Recognition of a DUF6036 domain by a minibinder

The surface covered by the binder lay on a DUF6036 domain-containing protein from Betaproteobacteria. It comprised nonpolar side chains from two helices and neighbouring strands, bordered by the amino terminus and by loops with exposed backbone. The 80-residue binder laid its first helix across this surface, with two strands and its third helix alongside. All structures and binding effects described here were computed, and none was measured.

Target sequence: MFYLDLFRTLQEERVDYVVVGGLAINLHGVERATMDVDLVLAMDEGNLRRFLNAATRLQLKPTLPVPLEALCDAGQLDSWVREKHLIAFSLCSSSPNMPTVDIIVRPAVPFEAMHRNRIEKDIGGVSFRLASIEDLISLKTGTGRKQDASDIEALRVVARVTGKGI

Starting binder sequence: DELVLRYLAYLDALPRFVAWARRRAGPRSERDPPRLRPFRGPGGELNFRFDGLDDPEVDRLARRFARRLRRLIRRLRAAQ

A script chose mutations in the binder. Each variant was made from, and compared with, the best design so far, called the incumbent.

After Asp1Glu+Arg70Pro, the binder was predicted to bind far more loosely, and no reliable pose emerged. Asp1 had formed a salt bridge with target Lys121, while Arg70 had rested against target Glu31. Glutamate kept the charge, whereas proline removed a backbone hydrogen bond donor from the third helix. A disrupted helix was the likelier cause, although neither mutation was tested alone.

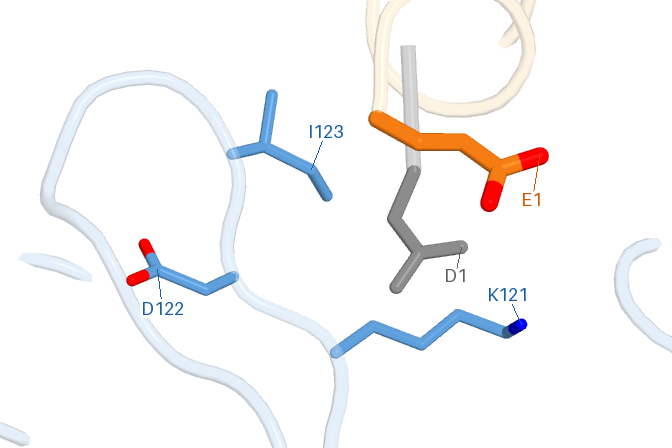
Asp1Glu beside target Lys121, Asp122 and Ile123, with the old side chain gray, the new one orange and target residues blue. Each close-up shows one of several predicted models, with close polar atoms joined by dashes; a bond that most other predictions lack is treated as absent in the text.

With Leu5Met+Pro38Gln, the modelled binder held the target about as tightly as the incumbent did. Methionine preserved the first helix's nonpolar contact with target Ile123. In the first strand, Gln38 added a hydrogen bond to the backbone of target Ala33, but binder Phe48 lost contact with target Met35. Gain and loss may have cancelled, and the incumbent stayed.

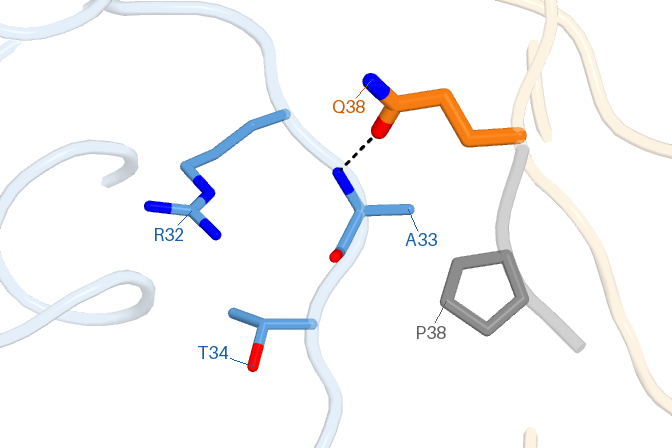
Pro38Gln beside target Arg32, Ala33 and Thr34.

Given Gln80Tyr, predicted binding dropped. The binder's last residue had lain against target Thr162, and tyrosine kept that contact while also reaching target His28. The wider contact did not explain the decline, and the mutation was discarded.

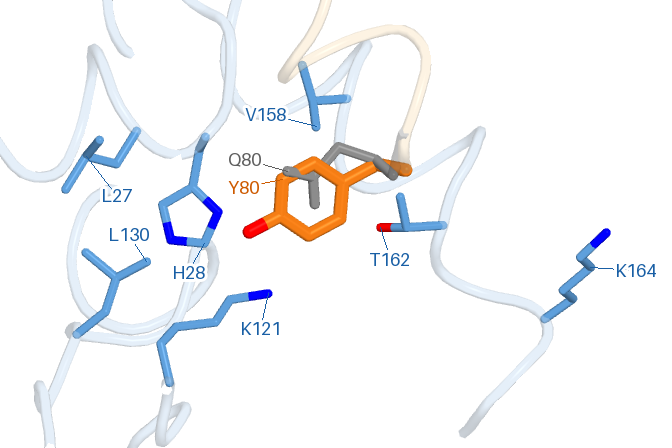
Gln80Tyr near target His28, Val158 and Thr162.

When the binder took on Asp12Ile+Arg22Gln, its expected engagement was severely impaired, leaving no dependable pose. From the first helix, Asp12 had hydrogen-bonded to the backbone of target Phe2 and Tyr3, and Arg22 to target Asn97. A carboxylate suits exposed backbone amides near the start of a helix, and isoleucine could not replace it, though the second mutation may have contributed.

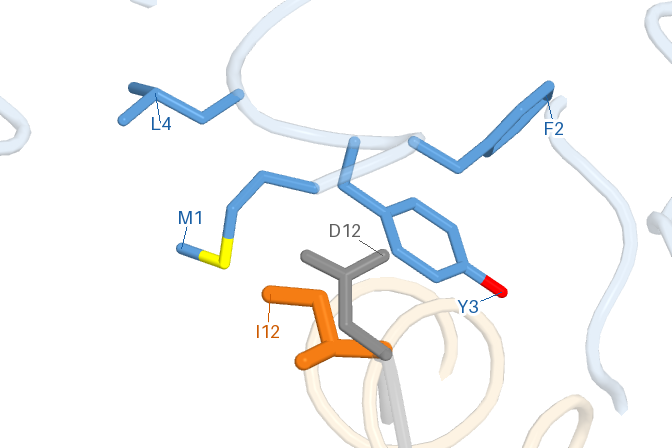
Asp12Ile, laid onto the incumbent's pose, beside target Met1, Phe2, Tyr3 and Leu4.

Carrying Ala9Val, the modelled complex appeared far less stable than the incumbent and had no convincing pose. Ala9 had only grazed target Met1, so lost contacts offered little explanation. Valine is bulkier and less suited to helices, and it may have disturbed the first helix.

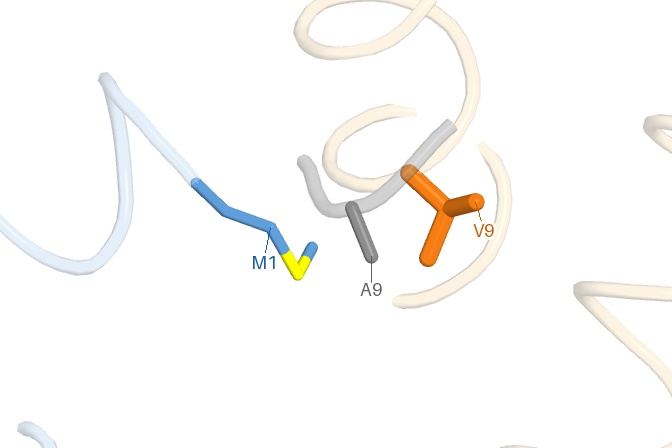
Ala9Val beside target Met1.

After Asp12Tyr+Glu45Ala, predicted binding was much looser, with no reliable pose. Glu45, in the second strand, had scarcely met target Glu31. Tyrosine replaced the compact carboxylate at the target's amino terminus with a large ring. A second collapse involving Asp12 suggested that its backbone hydrogen bonds mattered, although a partner mutation again clouded the inference.

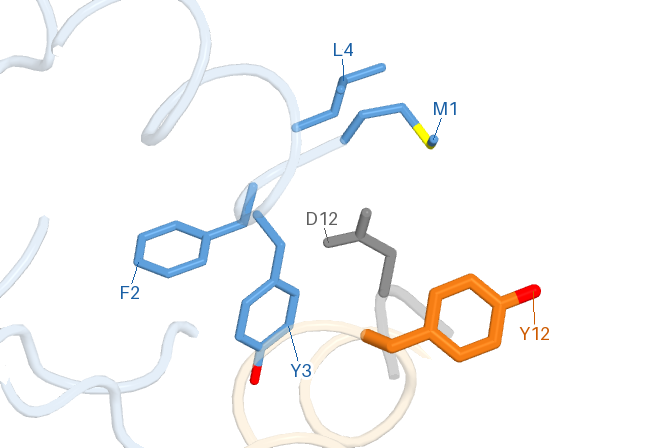
Asp12Tyr, laid onto the incumbent's pose, beside target Met1, Phe2, Tyr3 and Leu4.

With Arg77Lys, the binder was expected to hold on about as tightly as the incumbent, which was retained. Both residues reached from the third helix to target Gly29 and Val158. Either long, positively charged side chain apparently served.

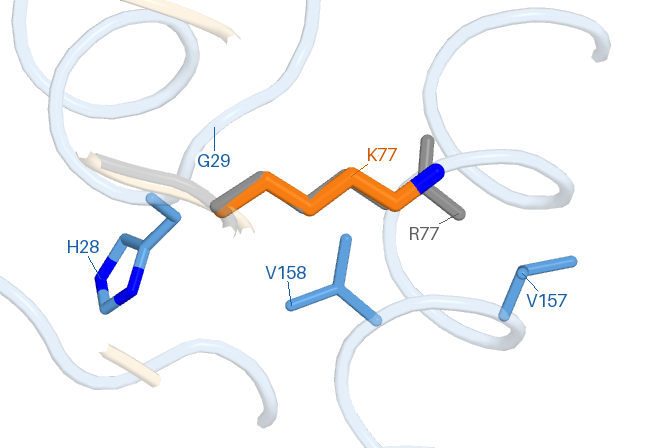
Arg77Lys beside target His28, Gly29, Val157 and Val158.

Given Arg40His+Gln80Asn, predicted binding rose, and this variant became the incumbent. From the first strand, Arg40 had hydrogen-bonded to target Gln147 and the backbone of target Glu31. Histidine instead lay against target Arg32 and Ala33, bonding to the latter's backbone. Asn80 still met target Thr162, and binder Leu46 gained packing against target Glu31. Removing a positive charge near target Arg32 may have helped, but the credit could not be divided.

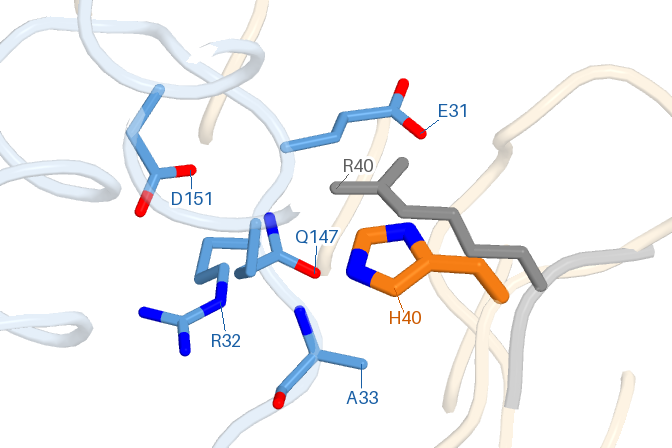
Arg40His near target Glu31, Arg32, Ala33 and Gln147.

When the binder acquired Leu8His+Arg22Gln, its predicted engagement was badly impaired, and no pose could be trusted. Leu8 had sat among target Tyr3, Leu4, Phe7, Leu23 and Phe128, a nonpolar cluster probably ill suited to a polar imidazole. However, Arg22Gln, which shortened the side chain bonded to target Asn97, had now appeared in two collapsed variants and could not be cleared.

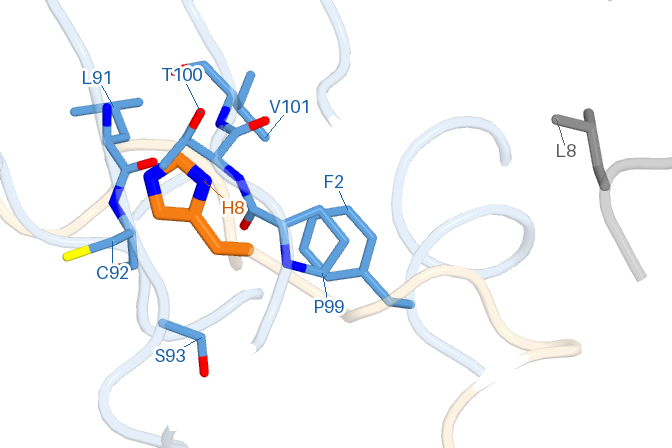
Leu8His, laid onto the incumbent's pose, with target Phe2, Leu91, Pro99 and Val101.

Carrying Pro15His+Leu61Arg, the computed complex appeared more stable, making this the new incumbent. Pro15 had touched target Met98, while histidine also reached target Pro99 and hydrogen-bonded to the backbone of target Asn97. Removing proline may have steadied the first helix too. Along that helix, Val18 gained target Met35 and Asp1 gained a backbone bond to target Asp122, while Leu8 and Asp12 lost some packing. Position 61 made no lasting target contact in either form, so His15 was the likelier, though unproven, contributor.

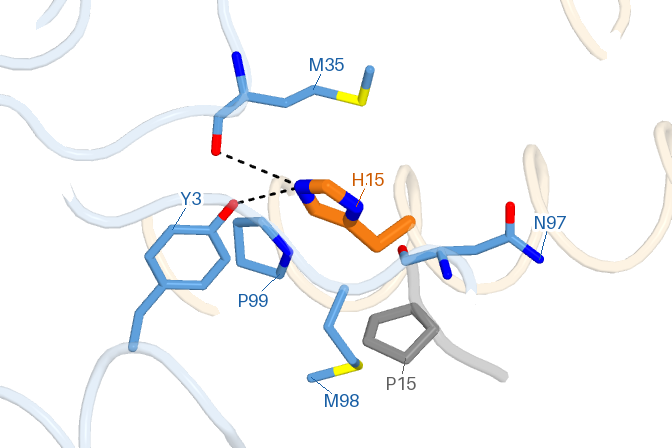
Pro15His beside target Tyr3, Met35, Asn97, Met98 and Pro99.

After Leu76Phe, predicted binding was much as before, and the incumbent stayed. Both side chains on the third helix met target Leu27. The aromatic ring found no additional partner, so its extra bulk apparently brought nothing.

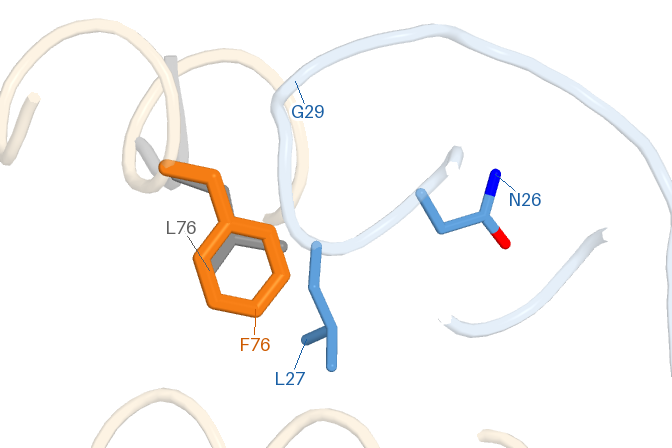
Leu76Phe beside target Asn26, Leu27 and Gly29.

With Leu69Val+Arg70Lys, the modelled binder held on more loosely than the incumbent. Lys70 still met target Glu31, but valine gave up leucine's faint contact with target Asn26 and Arg32. Binder Ile73 also lost target Asn26, and binder Leu46 lost target Arg32. The paired mutations may have shifted the third helix against this edge.

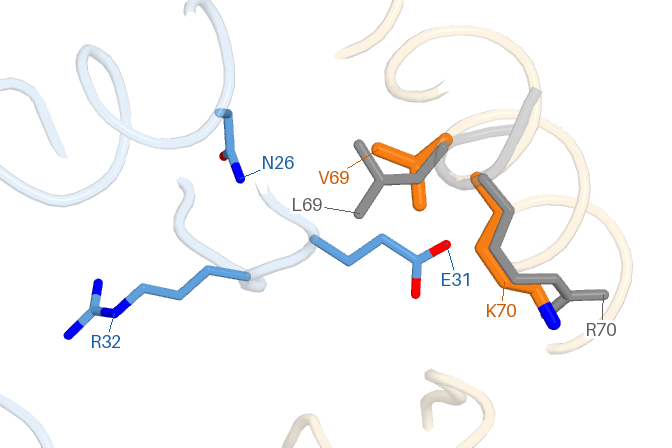
Leu69Val and Arg70Lys near target Asn26, Glu31 and Arg32.

Given Ile73Lys, predicted binding dropped steeply. Isoleucine had fitted against target Asn26 and the loop of Gly29, Val30 and Glu31. Lysine kept the loop but lost Asn26, while binder Leu46 and Arg70 lost target Arg32 and Glu31, respectively. This single mutation suggested that the site needed compact nonpolar bulk, which a flexible, charged chain could not supply.

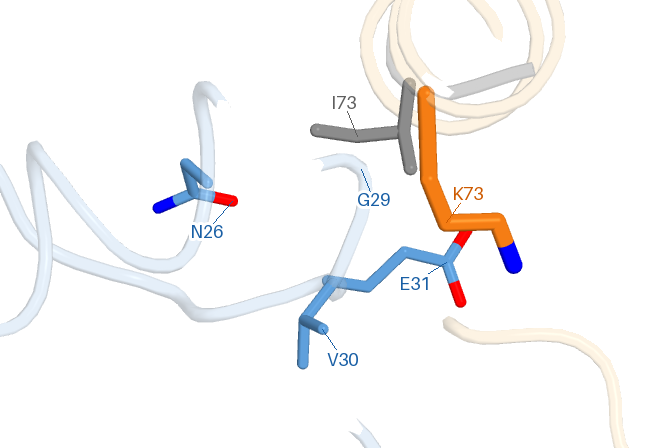
Ile73Lys beside target Asn26, Gly29, Val30 and Glu31.

When the binder took on Leu11Gln, its expected engagement was enhanced, and the variant became the incumbent. Glutamine kept leucine's contacts with target Tyr3 and Leu23 and added a hydrogen bond to the backbone of target Thr34. Its methylene groups apparently served the nonpolar patch while its amide satisfied the adjoining loop. The gain came despite the loss of binder Arg22's hydrogen bond to target Asn97.

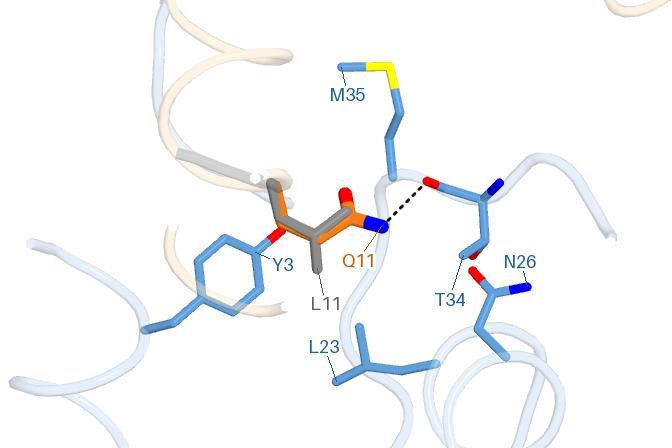
Leu11Gln among target Tyr3, Leu23, Asn26, Thr34 and Met35.

Carrying Gln11Tyr+Leu46Asn, the predicted complex appeared much less stable than the incumbent. Tyrosine kept the nonpolar contacts but exchanged the bond to the backbone of target Thr34 for one to target Asn26. In the second strand, Asn46 retained target Glu31 but lost Arg32. Binder His15 gained a backbone bond to target Asn97 yet lost packing there and at Met98, and binder Arg70 formed a salt bridge with target Glu31. The new polar bonds apparently could not offset a poorer fit, which either mutation might have caused.

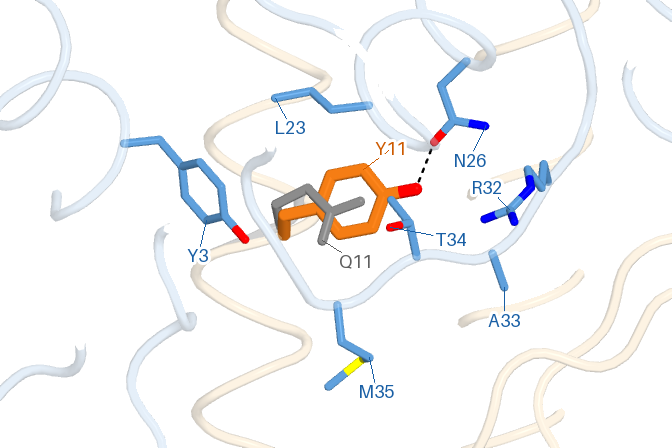
Gln11Tyr among target Tyr3, Leu23, Asn26 and Thr34.

After Leu5Ile+Leu46Ile, the binder was predicted to bind about as before, leaving the incumbent in place. Position 5 switched from target Leu4 to Ile123. Ile46 kept target Glu31 and Arg32, adding contact with Ala33 and a backbone hydrogen bond to Glu31. Both positions seemed to tolerate a nonpolar residue of similar size.

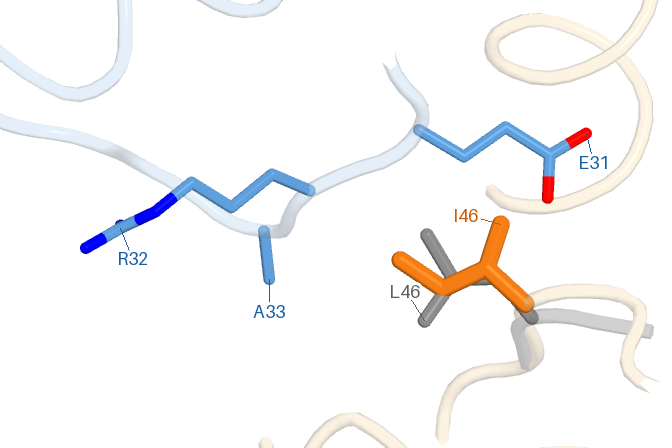
Leu46Ile beside target Glu31, Arg32 and Ala33.

With Asp12Glu+Leu36Ala, the computed hold on the target was looser than the incumbent's. Glutamate retained contact with target Met1 and Tyr3 and the bond to the backbone of Phe2, while alanine gave up a marginal contact between the first strand and target Met35. Binder Arg70 gained a salt bridge to target Glu31, but binder Leu8 and His15 lost target Phe7 and Tyr3, respectively. The longer acid may have displaced the first helix, or the smaller residue may have loosened the binder's fold.

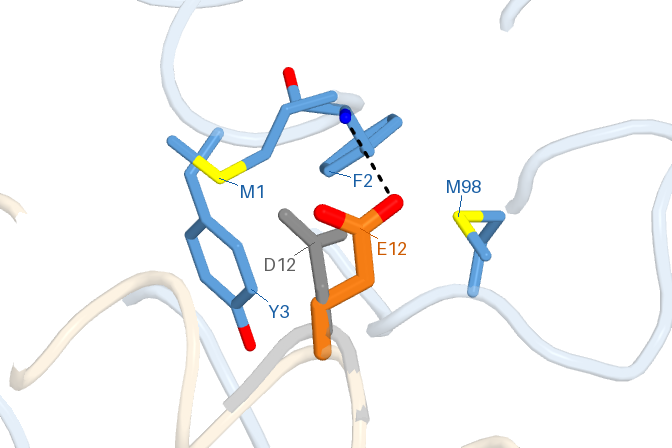
Asp12Glu beside target Met1, Phe2, Tyr3 and Met98.

Given Gln11Leu+His15Arg, predicted binding dropped. Leucine lost target Leu23 and the bond to Thr34. His15 had by then been hydrogen-bonded to target Tyr3 and the backbone of Met35, whereas arginine touched only target Asn97, Met98 and Pro99. Binder Arg22 regained its bond to target Asn97, to no net benefit. Leucine had already fared worse than glutamine at position 11, so arginine's own cost remained uncertain.

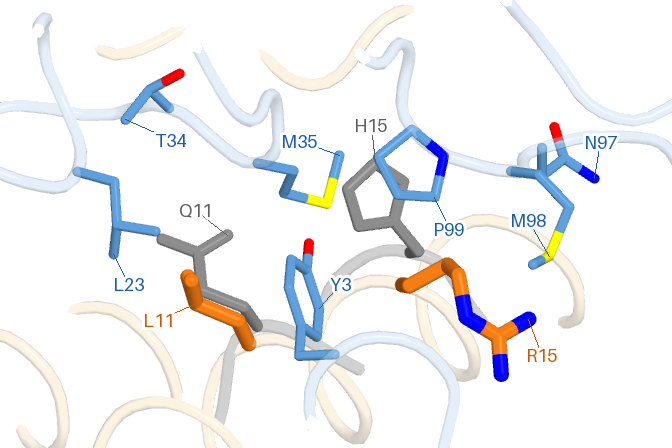
Gln11Leu and His15Arg near target Tyr3, Thr34, Met35 and Met98.

The best design overall was therefore the incumbent carrying Leu11Gln+Pro15His+Arg40His+Leu61Arg+Gln80Asn. It had a confidently modelled interface and was predicted to bind far better than the starting design. In its model, Asn80 bonded to the backbone of target His28, while His40 and Arg61 made no steady target contact.

Final binder sequence: DELVLRYLAYQDALHRFVAWARRRAGPRSERDPPRLRPFHGPGGELNFRFDGLDDPEVDRRARRFARRLRRLIRRLRAAN

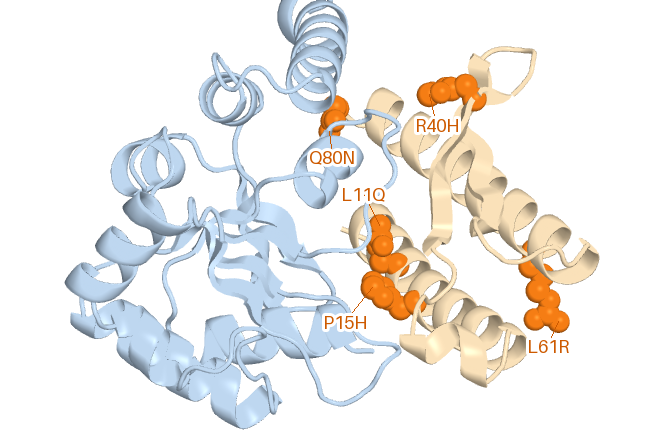
The final complex, with the target pale blue, the binder pale orange and side chains differing from the start as orange spheres.

The predictions favored a first helix that combined nonpolar packing with hydrogen bonds to exposed target backbone. Binder Val4, Tyr7 and Leu8 covered the patch formed by target Tyr3, Phe7, Leu23, Leu27 and Ile123, with Asp1 pairing with target Lys121 at its edge. Glutamine at binder position 11, bonded to target Thr34, was the best isolated gain. Paired mutations also pointed to a short acid at position 12 for the target's amino terminus and to histidine at position 15 between target Tyr3 and Met35. Along the target loop from Gly29 to Ala33, the models favored isoleucine at binder position 73 and leucine or isoleucine at 46. Positions 5, 76 and 77 accepted conservative replacements.

The predictions disfavored valine at binder position 9, lysine at 73 and tyrosine at 80. Less certainly, they warned against proline in the third helix, polar residues at 8 and 46, and bulky replacements at 11 and 12. Added contacts were no guarantee of tighter predicted binding, and new hydrogen bonds seemed most useful when the surrounding packing largely survived.